Student: The target is HmoA, a heme-degrading monooxygenase from Actinomycetes, and the binder is a nanobody, with each chain numbered sequentially.

Target: MITLVNKVTVTGDLAEFERAHSAVAEFMRVQPGARRFQLLRSAEDPTVFVEVAEWESRDHHARALAAPGFYERAGVMRSLAEFERAMYDVVRTEEPSSGA

Starting nanobody: QVQLVESGGGLVQAGGSLRLSCAASGNVANYISMGWYRQTPGSQRELVATIFRWTTSTAGNTNYVDSVKGRFTISGDNAKNTVYLQMSSLKPEDTAVYYCNLRLDNPKLFPPDLYWGQGTQVTVSS

The two are predicted to dock like this:
Amino acid sequence: MITLVNKVTVTGDLAEFERAHSAVAEFMRVQPGARRFQLLRSAEDPTVFVEVAEWESRDHHARALAAPGFYERAGVMRSLAEFERAMYDVVRTEEPSSGA
Amino acid sequence: QVQLVESGGGLVQAGGSLRLSCAASGNVANYISMGWYRQTPGSQRELVATIFRWTTSTAGNTNYVDSVKGRFTISGDNAKNTVYLQMSSLKPEDTAVYYCNLRLDNPKLFPPDLYWGQGTQVTVSS
């Protein structure tokens, strides 16, 4: 399991970014090894997002980036936003206790 | 600057063999994958084969289009930043310009950078 954390600052049209991101996410969620994806928007700055994407491995993520159809969906993102991403291992997950 | 140079194309009779080479120059240590595409006039480039950076062997780190499985083999030599395509049992329908491609990861860019070579012609006569 590896977690990609990607800070996204939208510099282009926000609606276009949201549509492009949705198309990429739809493509990626059916790729082998894809797990849960979350797109968070900053409460303070509506142009700033954080994507948290869980993958089975770095290899699965790399294969998804090379899958046919990826660039057709993702190509426009270069002109819409700036990115800062890194890969993380989960050190610990803490679940809340059951109510009661 | 990343540059890709293909070689090894040419004219061959059906059933014959060719080996293509693609040498990458520049800072490519953080590549995601290298691969081969082919194109005939009037068509889009078609994926032929891909080899991924994370490999300790050829098993599980390569991918092929169905039409070349069992006939083509992609391999790499990281010391030379070079990828090869061994083509066997060539058919007239394999005639195309073959392009080398490299995907390069940059954490400040999305999607990854995509680089192409100039292409090398493969012609298979019947």

Where do they meet?

Tutor: Mainly on the target's helical stretch from R58 to R78 and the strand carrying F83 to R85. The binder's CDR3 supplies most of the contacts. All structures and outcomes here are computed, with no experiment behind them. We compare each design with the template, the best design so far.

Student: What is your verdict on the binder mutation I32W: help, hindrance or neither?

Tutor: A predicted hindrance. I32 in CDR1 rests against target A62. Tryptophan reaches H61, L65 and M87 instead, while binder F52 loses target A66 and binder W54 loses A62. Its bulk may displace the neighbouring loop.

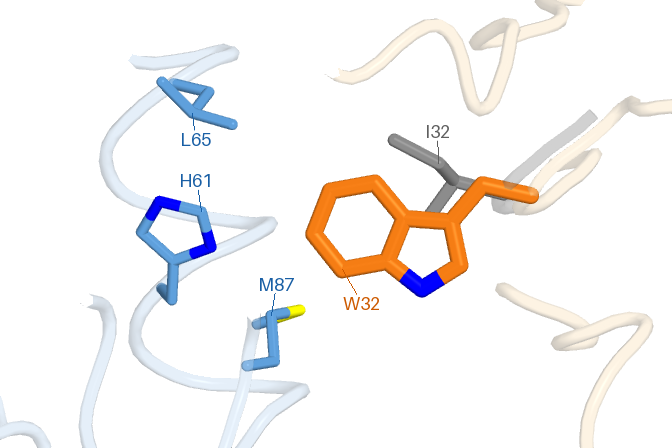
I32W near target H61, L65 and M87, with the old binder overlaid on the new pose; close-ups show old side chains gray, new ones orange and target residues blue. Here and below, any dashes link polar atoms that lie close in one sampled model; the text counts only contacts that most of the models share.

Student: True or false: P111E costs some binding.

Tutor: True, a large loss is predicted. This CDR3 proline nestles among target F70, Y71, A74 and G75, its backbone hydrogen-bonding to R78. Glutamate yields no reliable pose, perhaps because a flexible, charged residue suits that nonpolar spot poorly.

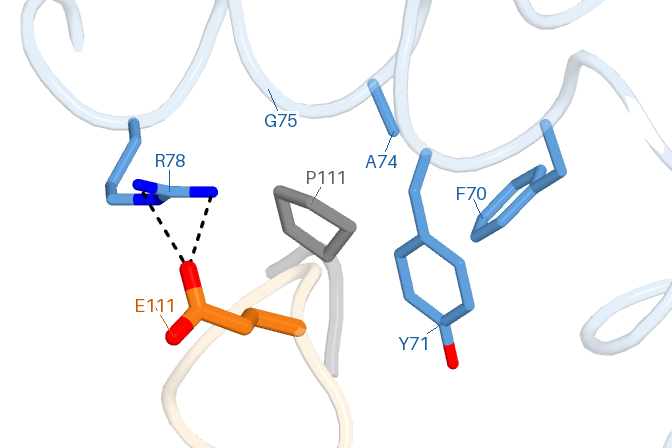
P111E with target F70, Y71, A74, G75 and R78.

Student: Does P107W+P112W improve recognition?

Tutor: No, predicted recognition worsens greatly. In CDR3, P107 lies against target R85 and pairs with its backbone, while P112 touches L65 and F70 and hydrogen-bonds to Y71. The mutant cannot be placed with confidence, and either tryptophan could be responsible.

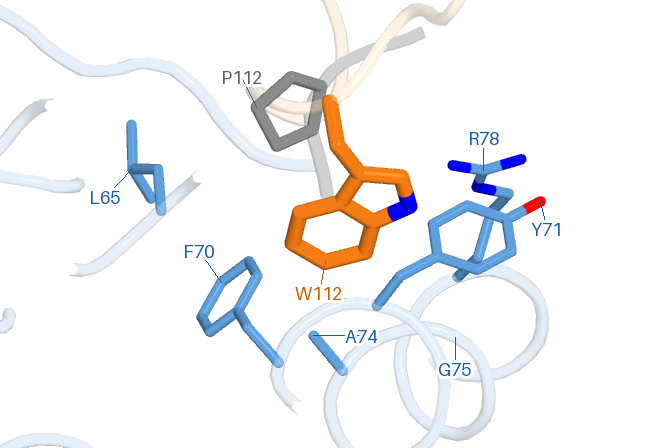
P112W with target L65, F70, Y71, A74, G75 and R78.

Student: Does F110Y+P112F reduce binding?

Tutor: No, modelled binding holds, and the template stays. Tyrosine keeps F110's contacts with target A74, M77 and F83 but loses V24 and F70. F112 covers L65, F70 and Y71, without the hydrogen bond to Y71. The new rings may preserve enough nonpolar contact between them.

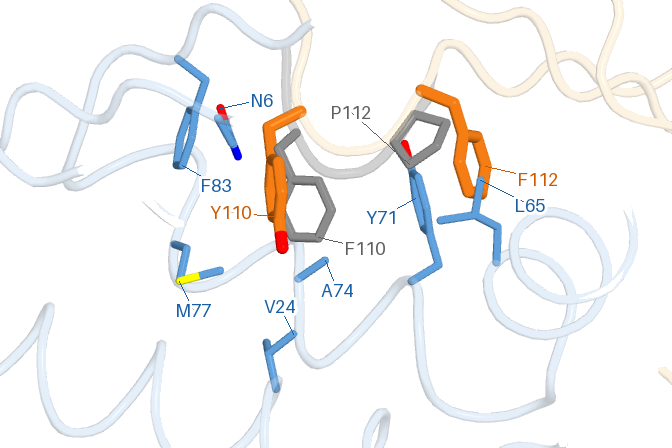
F110Y+P112F with target V24, L65, Y71, A74, M77 and F83.

Student: How would you judge R103I+K108R?

Tutor: A predicted help, and it becomes the template. Both positions are in CDR3. Isoleucine keeps arginine's contacts with target A66 and Y71, without bringing a charge to them. K108 only grazes target F83, whereas R108 forms a salt bridge with E84. Either mutation could account for the gain, which comes despite binder N106 and L109 losing backbone hydrogen bonds to target R85.

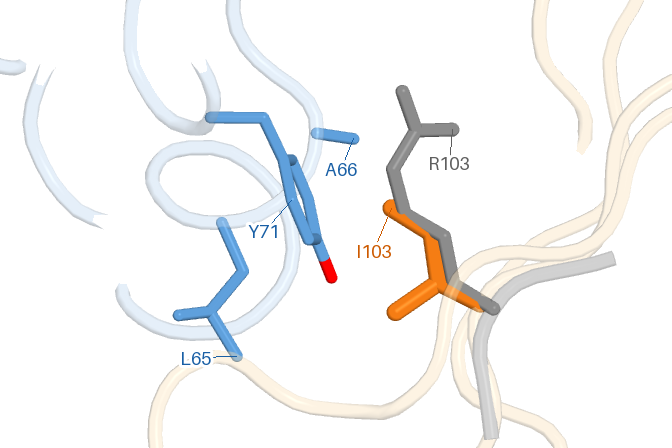
R103I with target L65, A66 and Y71.

Student: True or false: F52L sacrifices binding.

Tutor: False, it gains binding in the prediction and joins the template. In CDR2, phenylalanine leans on target A62, R63 and A66, while leucine meets D59 and A62. The smaller side chain may fit the helix more comfortably.

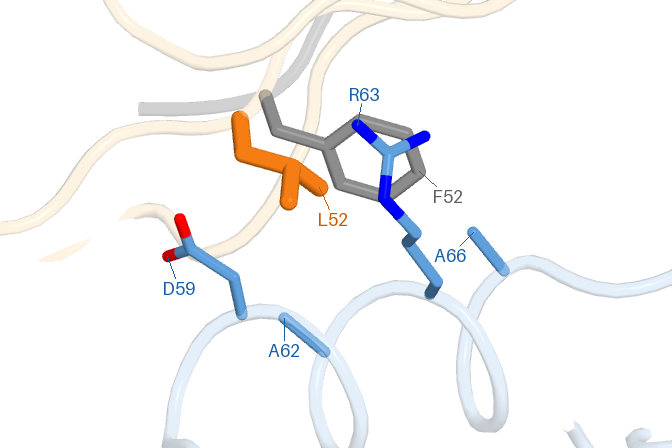
F52L with target D59, A62, R63 and A66.

Student: Is the target better recognized with T58D+D113N?

Tutor: No, computed recognition is about the same, so neither is kept. Binder position 58 in CDR2 has no lasting contact either way. In CDR3, D113's salt bridge to target R78 becomes a hydrogen bond, while binder T55, T56 and S57 gain hydrogen bonds to target D59. These changes may offset each other.

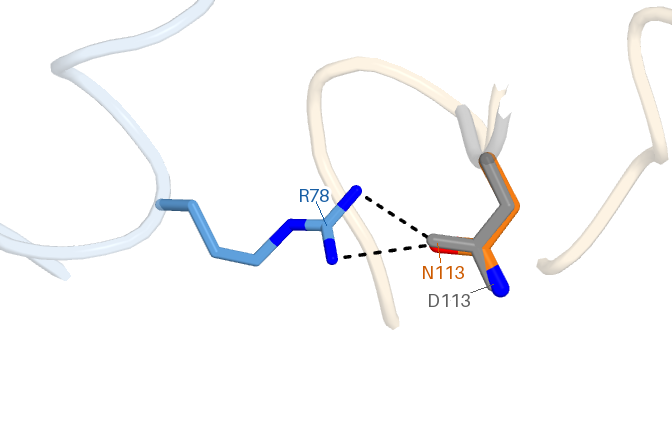
D113N with target R78.

Student: Does R53N weaken binding?

Tutor: No, predicted binding increases, and the template takes it on. Neither residue at this CDR2 position touches the target consistently, so the contacts don't explain the gain.

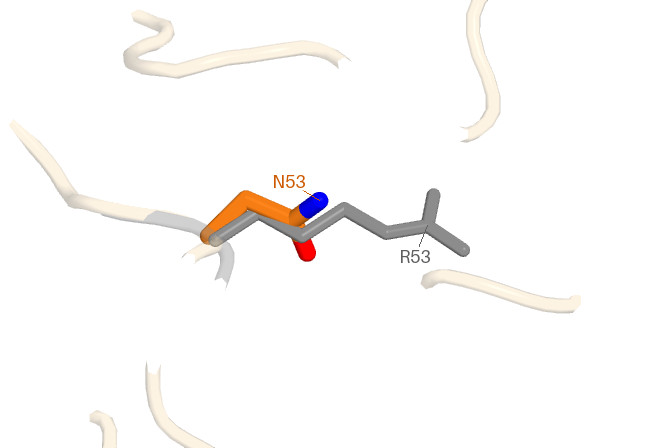
R53N, with no target residue close enough to draw.

Student: Help, hindrance or neither for I32M+P107Y?

Tutor: A hindrance, by prediction. Methionine keeps I32's current partners, target A62 and L65. Tyrosine preserves P107's hold on target R85 and adds M87. Extra contact is evidently no guarantee; greater flexibility at either position might be the cost.

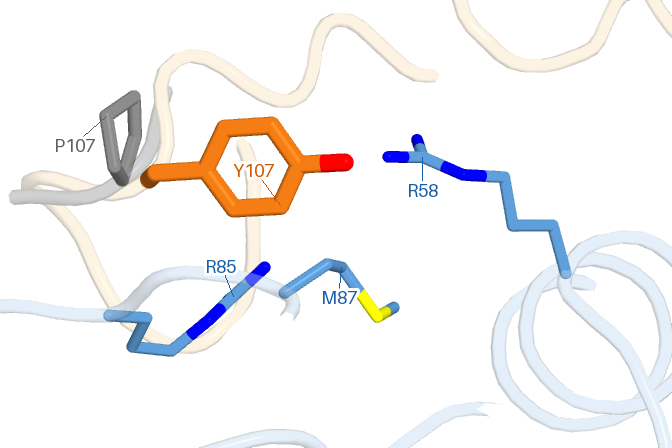
P107Y with target R58, R85 and M87.

Student: True or false: P112E loses binding.

Tutor: True, the predicted loss is large. Glutamate stays against target L65 and forms a salt bridge with R85, but gives up F70 and the hydrogen bond to Y71. Binder I103 also loses target Y71, and binder L109 loses R78. The new charge pair apparently cannot make up for a loosened loop.

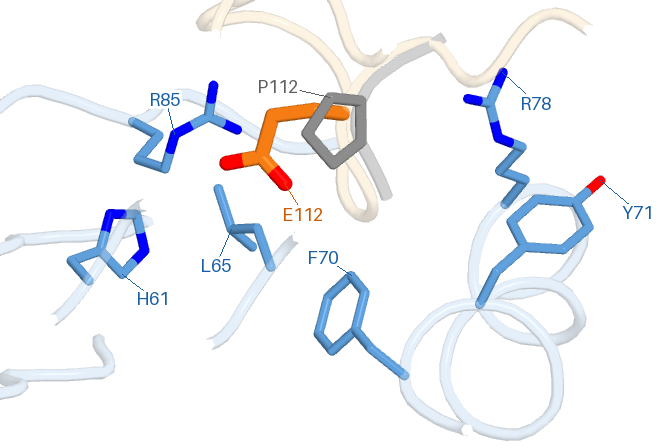
P112E with target L65, F70, Y71, R78 and R85.

Student: Does T55V+L114E give better recognition?

Tutor: No, it worsens in the model. T55 in CDR2 just brushes target D59, and valine makes no steady contact. At the end of CDR3, glutamate still lies against target Y71, as L114 does. A charge may suit that ring less well, though the effect of T55V can't be separated.

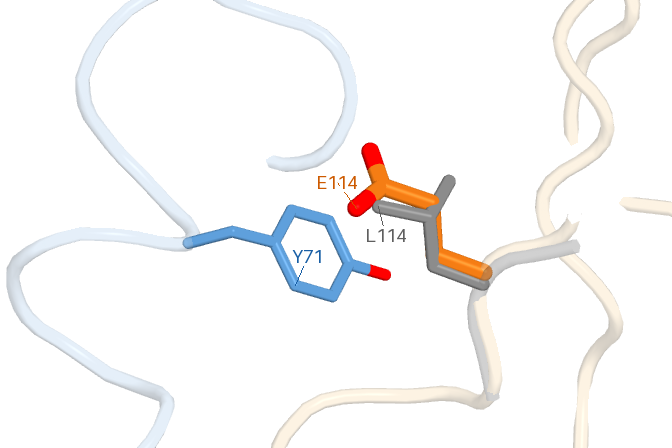
L114E with target Y71.

Student: Does P112A lower binding?

Tutor: Yes, predicted binding falls sharply. Alanine loses target L65 and F70 and only skims Y71 and R78, while binder I103, L109 and P111 each shed contact. Since phenylalanine is tolerated alongside F110Y, the position probably needs well-fitting nonpolar bulk rather than proline as such.

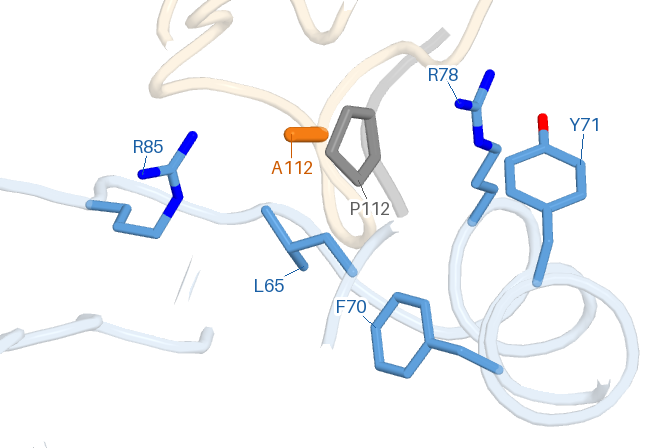
P112A with target L65, F70, Y71, R78 and R85.

Student: What is the verdict on T50W+R108F?

Tutor: A major predicted hindrance. T50 in CDR2 has no regular partner, while tryptophan reaches target R63. R108, by now only glancing off target F83 and E84, becomes a ring against E84, and binder P107 no longer rests against target R85. Crowding or the lost positive charge could be to blame.

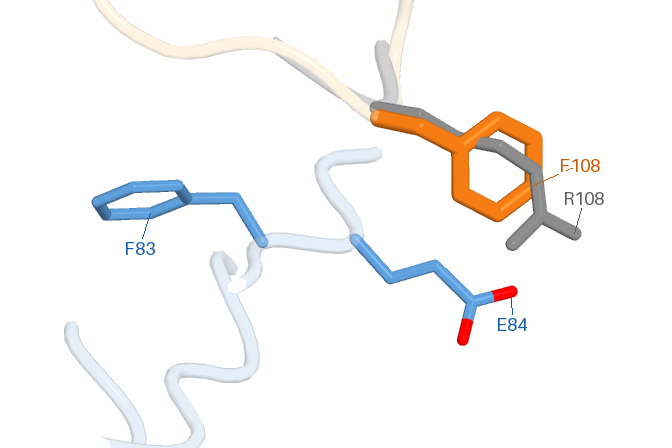
R108F with target F83 and E84.

Student: True or false: P111V costs binding.

Tutor: True, and heavily so in the prediction. No dependable pose emerges to replace proline's fit against target F70, Y71, A74 and G75. Nonpolar valine fares as poorly as glutamate, suggesting that proline's shape and backbone constraint are what matter.

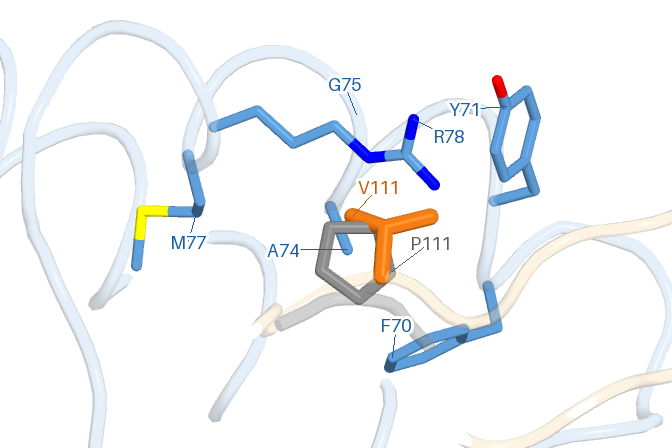
P111V with target F70, Y71, A74, G75, M77 and R78.

Student: Does N106H improve recognition?

Tutor: No, modelled recognition declines. N106 in CDR3 now scarcely meets target R85. With histidine, the backbones of binder positions 106 and 109 hydrogen-bond to R85, but binder P107 stops resting against it and binder F110 loses target V24. That may be a poor trade.

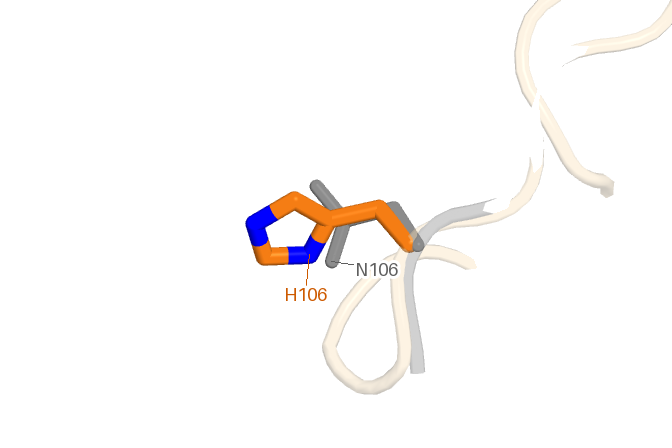
N106H, with no target residue close enough to draw.

Student: Does L109F+L114F reduce binding?

Tutor: Yes, the expected drop is large. These CDR3 rings keep the leucines' partners, target R78 and Y71 respectively; F109 adds a backbone hydrogen bond to R85, and F114 adds F70. However, binder I103 loses its contact with target Y71, and binder P112 swaps its hydrogen bond from Y71 to R78. The added bulk may unseat the loop.

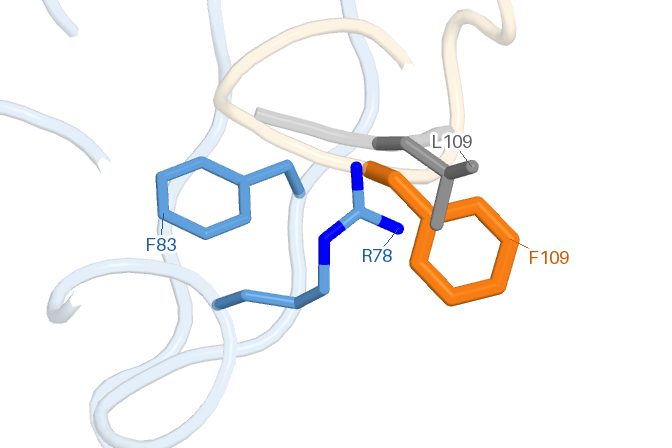
L109F with target R78 and F83.

Student: Is W54G a help, a hindrance or neither?

Tutor: Neither, according to the prediction, so the template is unchanged. W54 in CDR2 lies against target R58 and A62, and glycine keeps neither contact. That ring seems to contribute little overall.

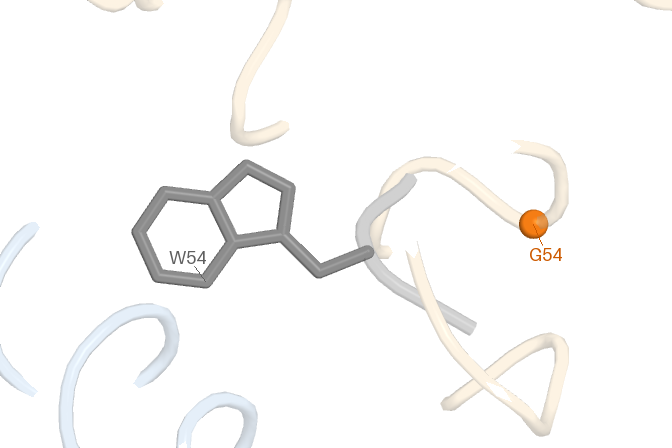
W54G, with the old binder overlaid on the new pose and no target residue close enough to draw.

Student: Which design comes out best overall?

Tutor: The one carrying F52L+R53N+R103I+K108R. It is predicted to be far better than the start, with a confidently modelled interface.

Final nanobody: QVQLVESGGGLVQAGGSLRLSCAASGNVANYISMGWYRQTPGSQRELVATILNWTTSTAGNTNYVDSVKGRFTISGDNAKNTVYLQMSSLKPEDTAVYYCNLILDNPRLFPPDLYWGQGTQVTVSS

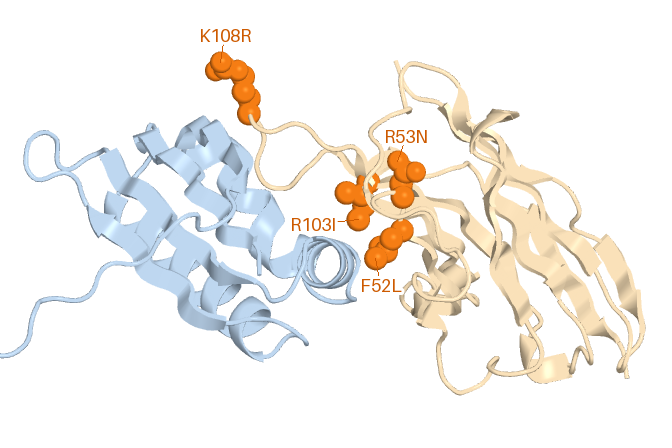
The final complex, with the target pale blue, the binder pale orange and side chains that differ from the start as orange spheres.

Student: So what does this target want from a binder?

Tutor: The predictions favor a snug, nonpolar CDR3 core: binder F110 against target V24, F70, A74, M77 and F83, proline at 111, and proline or possibly phenylalanine at 112. Around it, they favor binder I103 and L114 on target Y71, L109 on R78, and P107 along R85, with R108 near target E84, although support for these comes from paired mutations. Binder D105 and D113 pair with target R85 and R78, but D113's charge may be dispensable.

Near target A62, they favor the moderate aliphatic side chains of binder I32 and L52. Asparagine is preferred to arginine at binder position 53, and the ring at 54 is optional. They argue against replacing P111, putting alanine or glutamate at 112, and adding bulk at 32 or 106, or at 109 and 114 together, even when new contacts appear.